Nanobody mutations against primosomal replication protein N

The target is primosomal replication protein N from Burkholderiaceae, and the sequence used may be one domain of it. The site is a surface of strands and adjoining loops that mixes charged and nonpolar side chains. All structures and binding outcomes here are computed, and none is measured.

Target sequence: MDSRAGPVVEPRLAESGFDPVNQVRLTGELVGKETLRYTPAGIPILDARLAHRCEVTQAGHRRQVEFDIALSFSGPLAQRADGLRLGQAIDAIGFLAPRRRQSKSLTLHVTRYAAIDPASHEPNSN

Starting nanobody: DVQLVESGGGLVQPGGSLRLSCAASESISSIHAIAWYRQGPGEQRELVAVILSGGSTDYADSVKGRFTISRDNAKNMVYLLMSNLRPEDTAVYYCNRARPGPWGQGTQVTVSS

The two are predicted to dock like this:
């Protein structure tokens, strides 16, 4: 009996192994918010800062991760985000980019976010 | 884990000043963000001031211009200087890493009219 290769799966047209992805989701507290500003083209920009803390498992070991990162909101999203208060917990999705072409600092350019209610059903810090 | 202990609260007249202290059990230079929160009677806890490891600060609108957060890395201390105090500043004040809980005992500030 001849052994055949595994299940017949129509491979997606291979885009030669690498489709670039740049999507990041972070939760945290808003720990900085600048004044809403506008580009010369009139696009609203809000610069802010997110403090993130979590515990992850890496190679079977728990690791504490804690950092702050710059956020940038653009367009109608910036106008909505301008209403956020300092200390607001948010769940943000966006892409990372350097602040400037040669900068070591990264900014999360937020494309979606939701305010997280400080709900009572998650008291489990520590 | 780093422990942060609040002190310096008390009774003060409206318009007065008070400085709160936050003593850390370890070097604060490794802590990315430290904040003061407060919780008034029957209210939710709110962040009032934050200082980042790089020295940047920010404040809630309700206290901007009246409160100043600062840090002294050599002493492992963070301070909150409160000026022009108002009765609505009456609260238990907490120093914490900029994250929800766990919370310490806090320090009571009472501004009597």
């Amino acid at each position: 009996m001849d052994s055949r290769a595994g299940p017949v799966v129509e491979p997606r047209l291979a885009e030669s192994g690498f489709d670039p992805v740049n999507q990041v989701r972070l939760t945290g507290e808003l720990v900085g918010k600048e004044t809403l500003r506008y580009t010369p083209a009139g696009i609203p920009i809000l610069d802010a800062r997110l403090a993130h803390r979590c515990e992850v498992t890496q190679a079977g070991h728990r690791r504490q991760v804690e950092f702050d990162i710059a956020l940038s909101f653009s367009g109608p999203l910036a106008q909505r985000a301008d209403g956020l208060r300092l200390g607001q917990a948010i769940d943000a999705i966006g892409f990372l980019a350097p602040r400037r072409r040669q900068s070591k600092s990264l900014t999360l350019h937020v494309t979606r976010y939701a305010a997280i209610d400080p709900a009572s059903h998650e008291p489990n810090s520590n | 884990d780093v422990q942060l202990v609040e002190s310096g609260g008390g009774l003060v007249q409206p318009g007065g000043s008070l400085r709160l202290s936050c003593a850390a059990s370890e070097s604060i230079s490794s802590i990315h963000a430290i904040a003061w929160y407060r919780q008034g009677p029957g209210e939710q806890r709110e962040l009032v001031a934050v200082i980042l490891s790089g020295g940047s600060t920010d404040y809630a609108d309700s206290v901007k211009g009246r409160f100043t957060i600062s840090r002294d890395n050599a002493k492992n201390m963070v301070y909150l200087l409160m000026s022009n105090l108002r009765p609505e500043d009456t609260a238990v004040y907490y120093c914490n890493r900029a994250r929800p809980g766990p919370w310490g005992q806090g320090t009571q500030v009472t501004v009597s009219s």

Numbering is sequential along each chain, not by an antibody scheme. At the start, the binder's CDR1 lies against target E66 and F67, CDR2 covers target V31 to K33 and R49, and CDR3 meets target R53 and E66. The framework reaches target E29, L86 and G87. Each variant is made from, and compared with, the best design so far, called the working design. Mutated positions are always the binder's.

1. The first mutation is H to L at position 32 in CDR1, where histidine rests against target E66 and F67 and hydrogen-bonds to the E66 backbone. Predicted affinity falls. The variant has no reliable pose, perhaps in part because leucine cannot supply that bond.

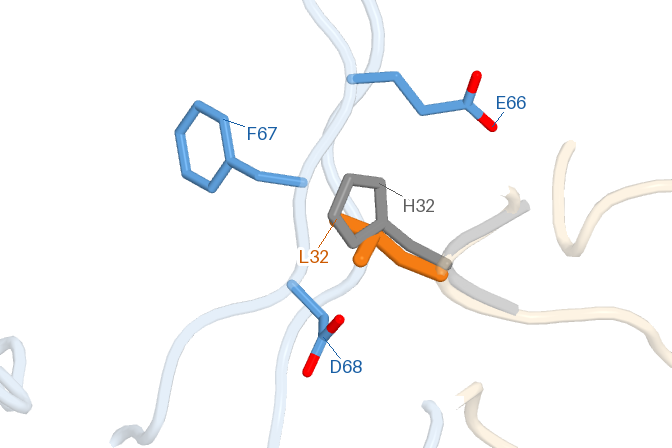
H to L at position 32, overlaid on the earlier pose near target E66, F67 and D68, with the old side chain gray, the new one orange and target residues blue. The close-ups each come from a single predicted structure, whose polar contacts are dashed; a bond that most other predictions lack is treated as absent in the text.

2. In CDR3, P to Y at position 100 replaces a proline that only grazes target E29 and S125. The calculation is about neutral, and the working design stays. Tyrosine merely brushes target T27, G28 and R53, so its ring appears to add little, and binder D58 loses contact with target G32.

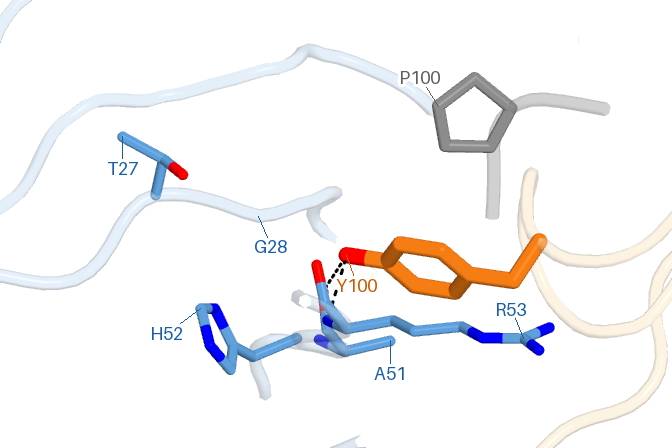
P to Y at position 100, with the old binder overlaid on the new pose, near target T27, G28 and R53.

3. The same lightly engaged proline undergoes P to N at position 100. This variant is a better predicted binder and becomes the working design. Asparagine scarcely reaches target R53, but binder Y37 and R99 now lie against target E29, and R99 leaves R53. The gain may come from a loop adjustment that separates two positive charges.

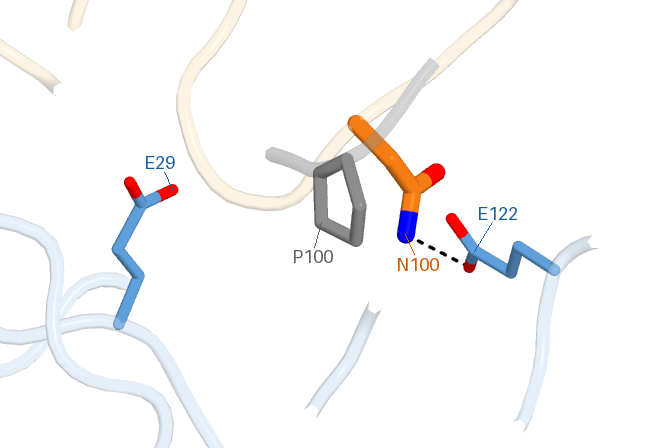
P to N at position 100, with target E29 and E122.

4. R to N at position 97 in CDR3 removes an arginine that forms a salt bridge with target E66 while touching the like-charged target R53. The mutation is disfavored by the calculation. No dependable pose emerges, which suggests that the salt bridge is worth more than the repulsion costs.

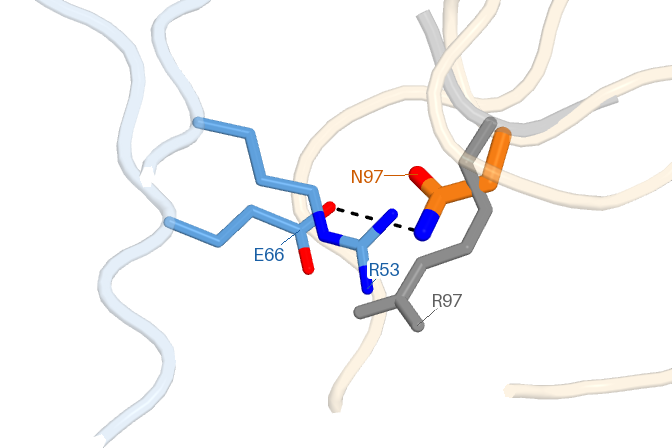
R to N at position 97, with target R53 and E66.

5. H to R at position 32 again replaces the histidine beside target E66 and F67. The variant is expected to be a much weaker binder. Its placement is uncertain. Arginine can donate hydrogen bonds and complement nearby acids, so the compact shape of histidine probably matters too.

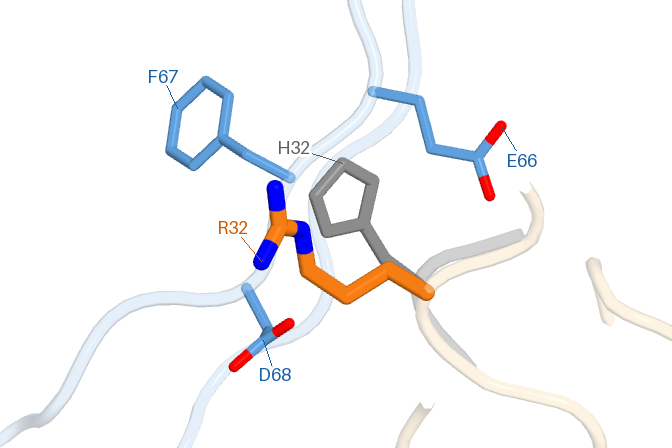
H to R at position 32, overlaid on the earlier pose near target E66, F67 and D68.

6. This variant pairs L to K at position 52 with D to E at position 58, both in CDR2. The leucine contacts target V31 and R49, while the aspartate contacts target G32 and L86 and hydrogen-bonds to the K33 backbone. Predicted affinity falls sharply, with no trustworthy pose. Lysine may be repelled by R49 and glutamate may overreach the backbone, but their effects cannot be separated.

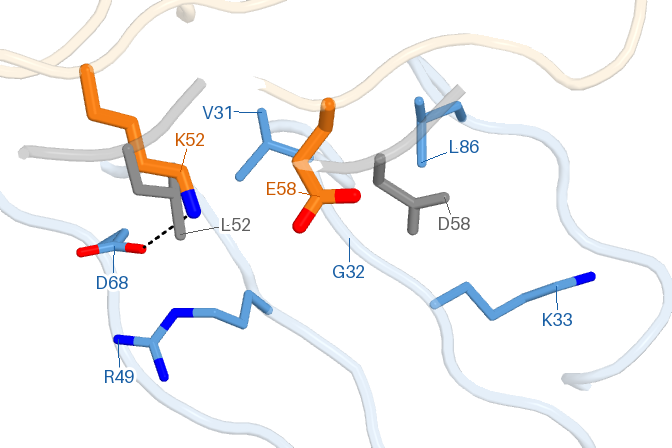
L to K at position 52 and D to E at position 58, with target V31, G32, K33, R49 and L86.

7. A to G at position 33 in CDR1 removes a methyl group that lightly touches target A51. The change is computed to be strongly unfavorable and leaves the pose unresolved. So faint a contact does not explain the result, though glycine may loosen the loop.

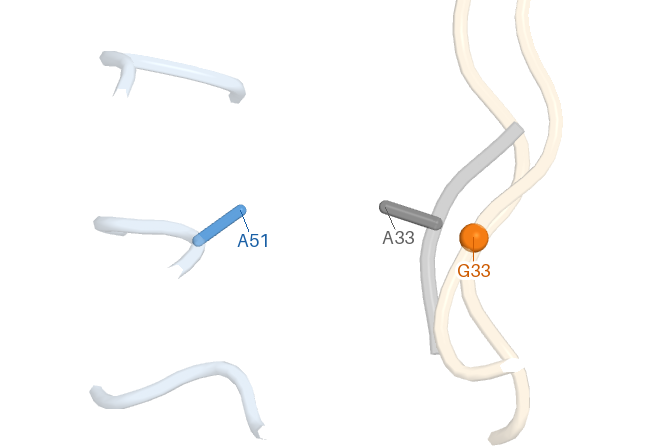
A to G at position 33, with target A51.

8. I to R at position 31 in CDR1 replaces an isoleucine in marginal contact with target E66. The variant is a poorer predicted binder. It cannot be placed reliably, so there is no evidence of pairing with E66, and the contacts leave the loss unexplained.

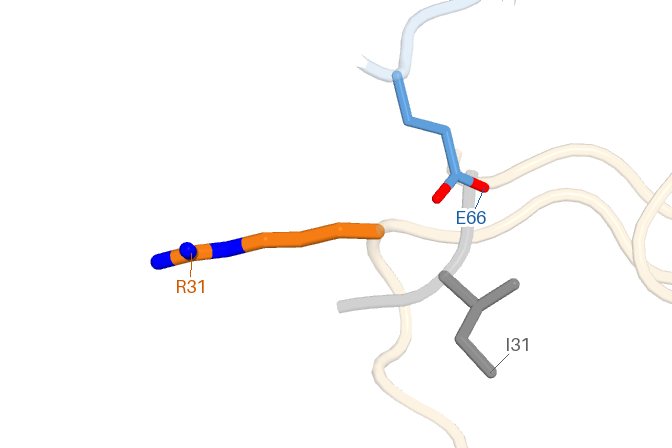
I to R at position 31, overlaid on the earlier pose near target E66.

9. V to L at position 50 in CDR2 accompanies D to Q at position 58. The valine sits against target V31, and the aspartate bonds to the target K33 backbone. The calculation strongly disfavors the pair and yields no convincing pose. Both side chains grow longer, and either may crowd the strand.

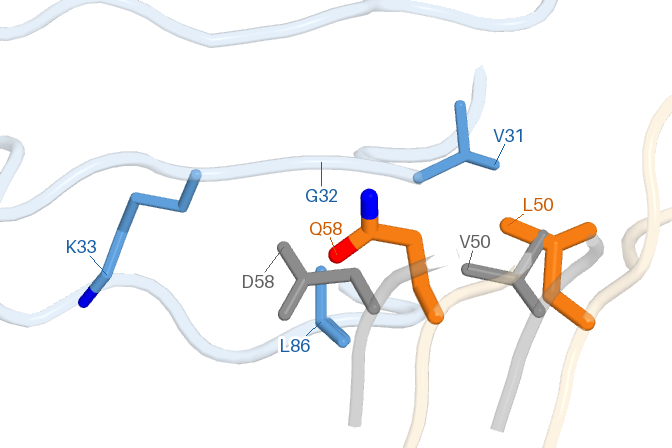
V to L at position 50 and D to Q at position 58, with target V31, G32, K33 and L86.

10. A to P at position 98 in CDR3 changes an alanine that just skims target E29, V31 and A51. Predicted affinity rises markedly, and the proline is carried forward. Its ring nestles against those same residues, and binder N100 gains a hydrogen bond to target R53. Proline likely fills a shallow hollow while stiffening the loop.

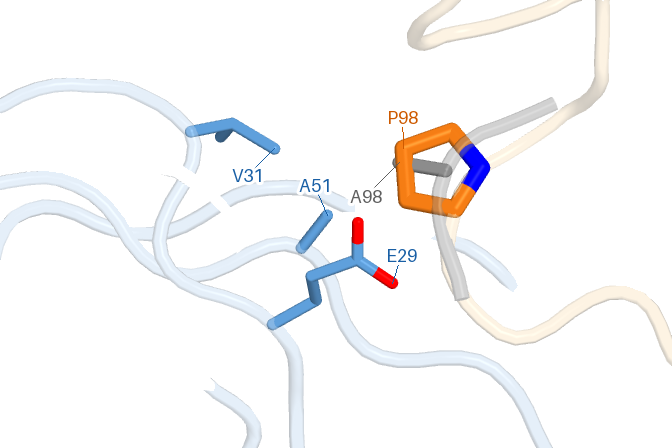
A to P at position 98, with target E29, V31 and A51.

11. P to L at position 98 is combined with G to D at position 101 in CDR3. The proline contacts target E29, V31 and A51, and the glycine grazes target R53, P123 and N124. The variant is expected to be a weaker binder. Aspartate forms a salt bridge with R53, but leucine retains only E29. Binder Y37 loses E29 and binder L52 loses target R49, while binder H32 and R97 add contacts. The disturbed fit plausibly outweighs the gains, although neither mutation is isolated.

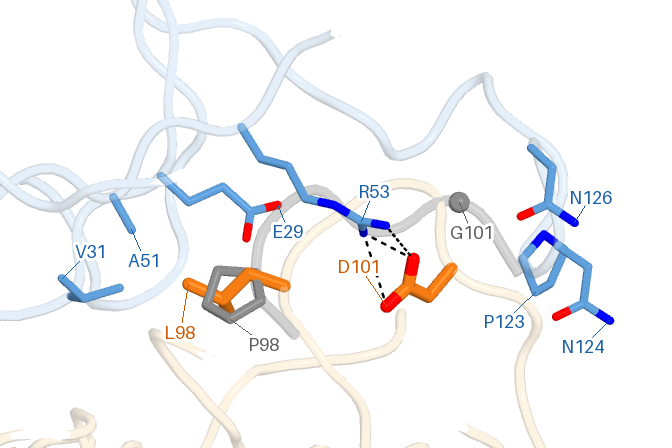
P to L at position 98 and G to D at position 101, with target E29, V31, A51, R53 and P123.

12. H to L at position 32 returns alongside N to D at position 100. Here histidine hydrogen-bonds to target D68 and the E66 backbone, and asparagine to target R53. The result is a much poorer predicted binder. Leucine still touches target E66 and F67 but makes neither bond. Aspartate forms a salt bridge with R53, while the one between binder E46 and target R85 disappears. The first variant implicates leucine, but aspartate's share is unknown.

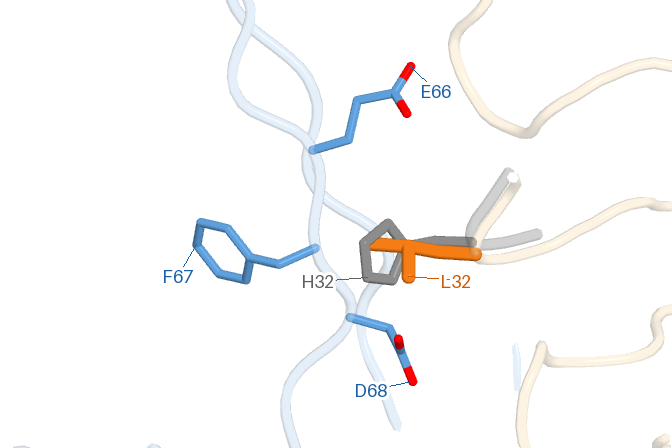
H to L at position 32, with target E66, F67 and D68.

13. L to W at position 52 enlarges the side chain lying on target V31 and R49. This is computed to be highly unfavorable. Tryptophan keeps both contacts and adds target D68, and binder L47 reaches V31. However, binder D58 loses target L86 and its bond to the K33 backbone, and the E46 salt bridge to target R85 breaks. The bulky ring probably displaces the neighboring interface.

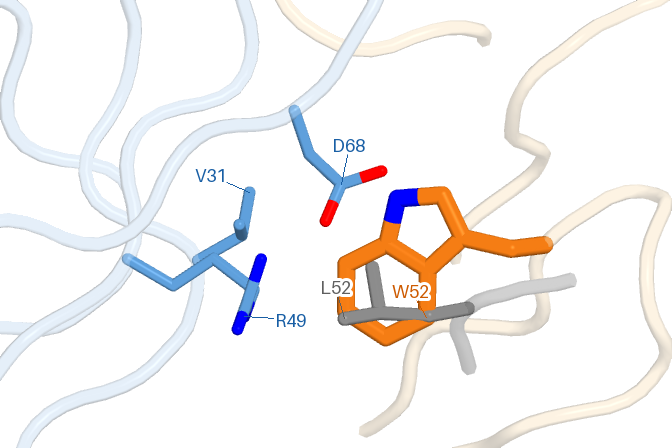
L to W at position 52, with target V31, R49 and D68.

14. D to N at position 58 neutralizes the aspartate that contacts target G32, L86 and the K33 backbone. Predicted affinity is essentially unchanged, and the working design keeps aspartate. Asparagine bonds to the target V31 backbone instead and lies against V31 and G32. A short polar group thus seems to matter more than the charge.

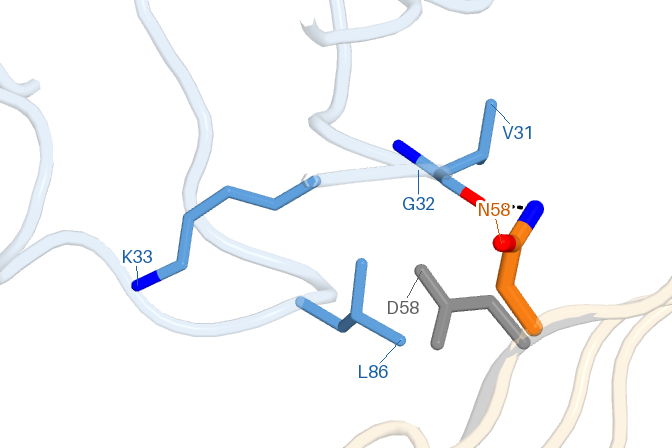
D to N at position 58, with target V31, G32, K33 and L86.

15. L to V at position 52 comes with G to R at position 101. The leucine contacts target V31 and R49, and the glycine is only just within reach of target R53, P123 and N124. The pair is favored by the calculation, and both mutations enter the working design. Valine keeps leucine's partners and adds target D68, while arginine rests on P123 and hydrogen-bonds to the target H121 backbone. Binder S53 gains a hydrogen bond to D68, and binder R99 touches R53 again. A closer CDR2 approach, the new CDR3 anchor or both may be responsible.

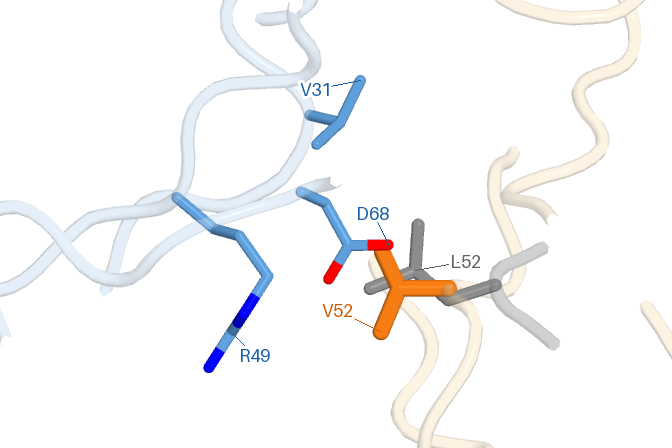
L to V at position 52, with target V31, R49 and D68.

16. G to S at position 54 in CDR2 alters a residue with no persistent target contact. The variant is an about equal predicted binder and is not kept. Serine also stays clear of the target, which likely explains the neutral result, although binder W103 now touches target N126.

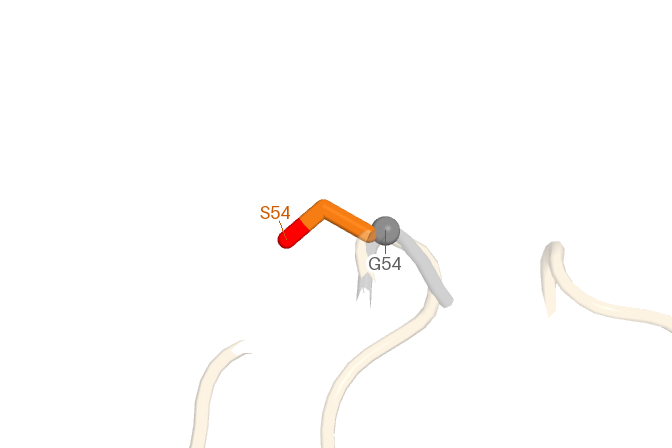
G to S at position 54, with no target residue close enough to be drawn.

17. D to L at position 58 replaces the aspartate that lies against target G32 and L86 and bonds to the K33 backbone. Predicted affinity falls steeply, and no pose is well supported. Leucine is close in size to aspartate but cannot hydrogen-bond through its side chain, which probably leaves the strand's backbone unsatisfied.

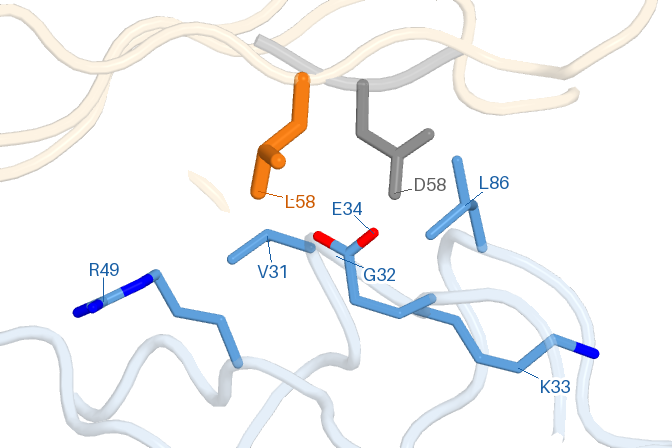
D to L at position 58, with target V31, G32, K33 and L86.

18. V to F at position 52 puts a ring where valine meets target V31, R49 and D68. The variant is expected to be a far weaker binder. Phenylalanine keeps those partners, but binder S53 loses its hydrogen bond to D68 and binder P98 loses target E29. As with tryptophan, bulk appears to push neighbors out of place.

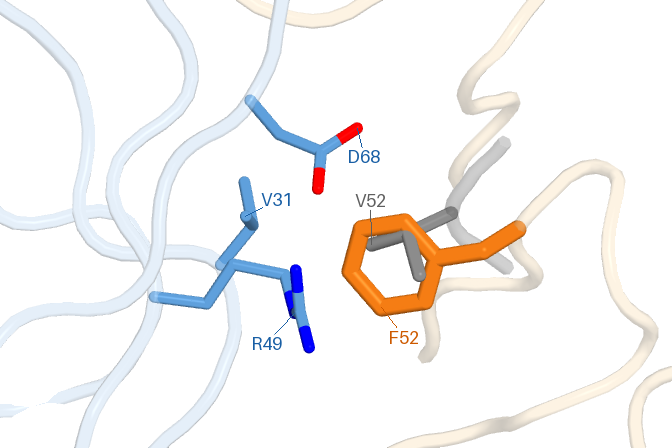
V to F at position 52, with target V31, R49 and D68.

The best design overall is variant 15, which carries L to V at position 52, A to P at position 98, P to N at position 100 and G to R at position 101. It is a far better predicted binder than the start, and its interface is modelled with confidence.

Final nanobody: DVQLVESGGGLVQPGGSLRLSCAASESISSIHAIAWYRQGPGEQRELVAVIVSGGSTDYADSVKGRFTISRDNAKNMVYLLMSNLRPEDTAVYYCNRPRNRPWGQGTQVTVSS

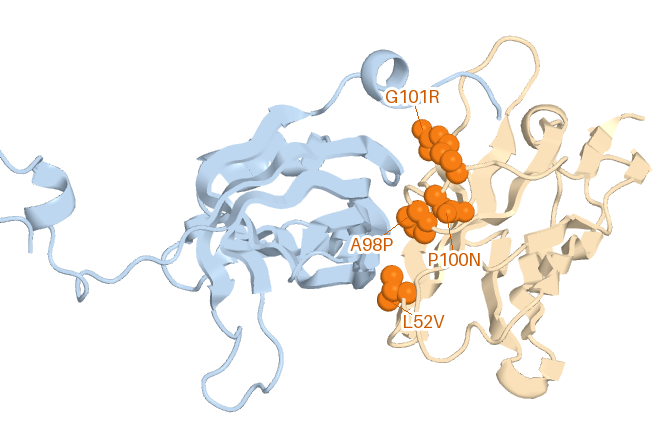
The whole final complex, with the target pale blue, the binder pale orange and the side chains that differ from the start as orange spheres.

Against this target, the predictions favor compact nonpolar side chains over the patch around target V31. These are proline at binder position 98, valine at 50 and a small aliphatic residue at 52. They also favor polar partners around that patch: aspartate or asparagine at 58 for the strand backbone, histidine at 32 and arginine at 97 for target E66, and asparagine at 100 for target R53. Arginine at 101 reaches the target's C-terminal segment, although its benefit is seen only together with valine at 52. Binder Y37 and R99 engage target E29, S53 bonds to target D68, and E46 and L47 meet target R85 to G87, but these positions are not varied.

The predictions disfavor aromatic bulk at 52, leucine at 58, leucine or arginine at 32, arginine at 31, glycine at 33 and asparagine at 97. Longer polar residues at 58 and acids aimed at target R53 appear only in disfavored pairs, so they warrant caution. Added contacts, even salt bridges, are not expected to help when the surrounding fit is lost.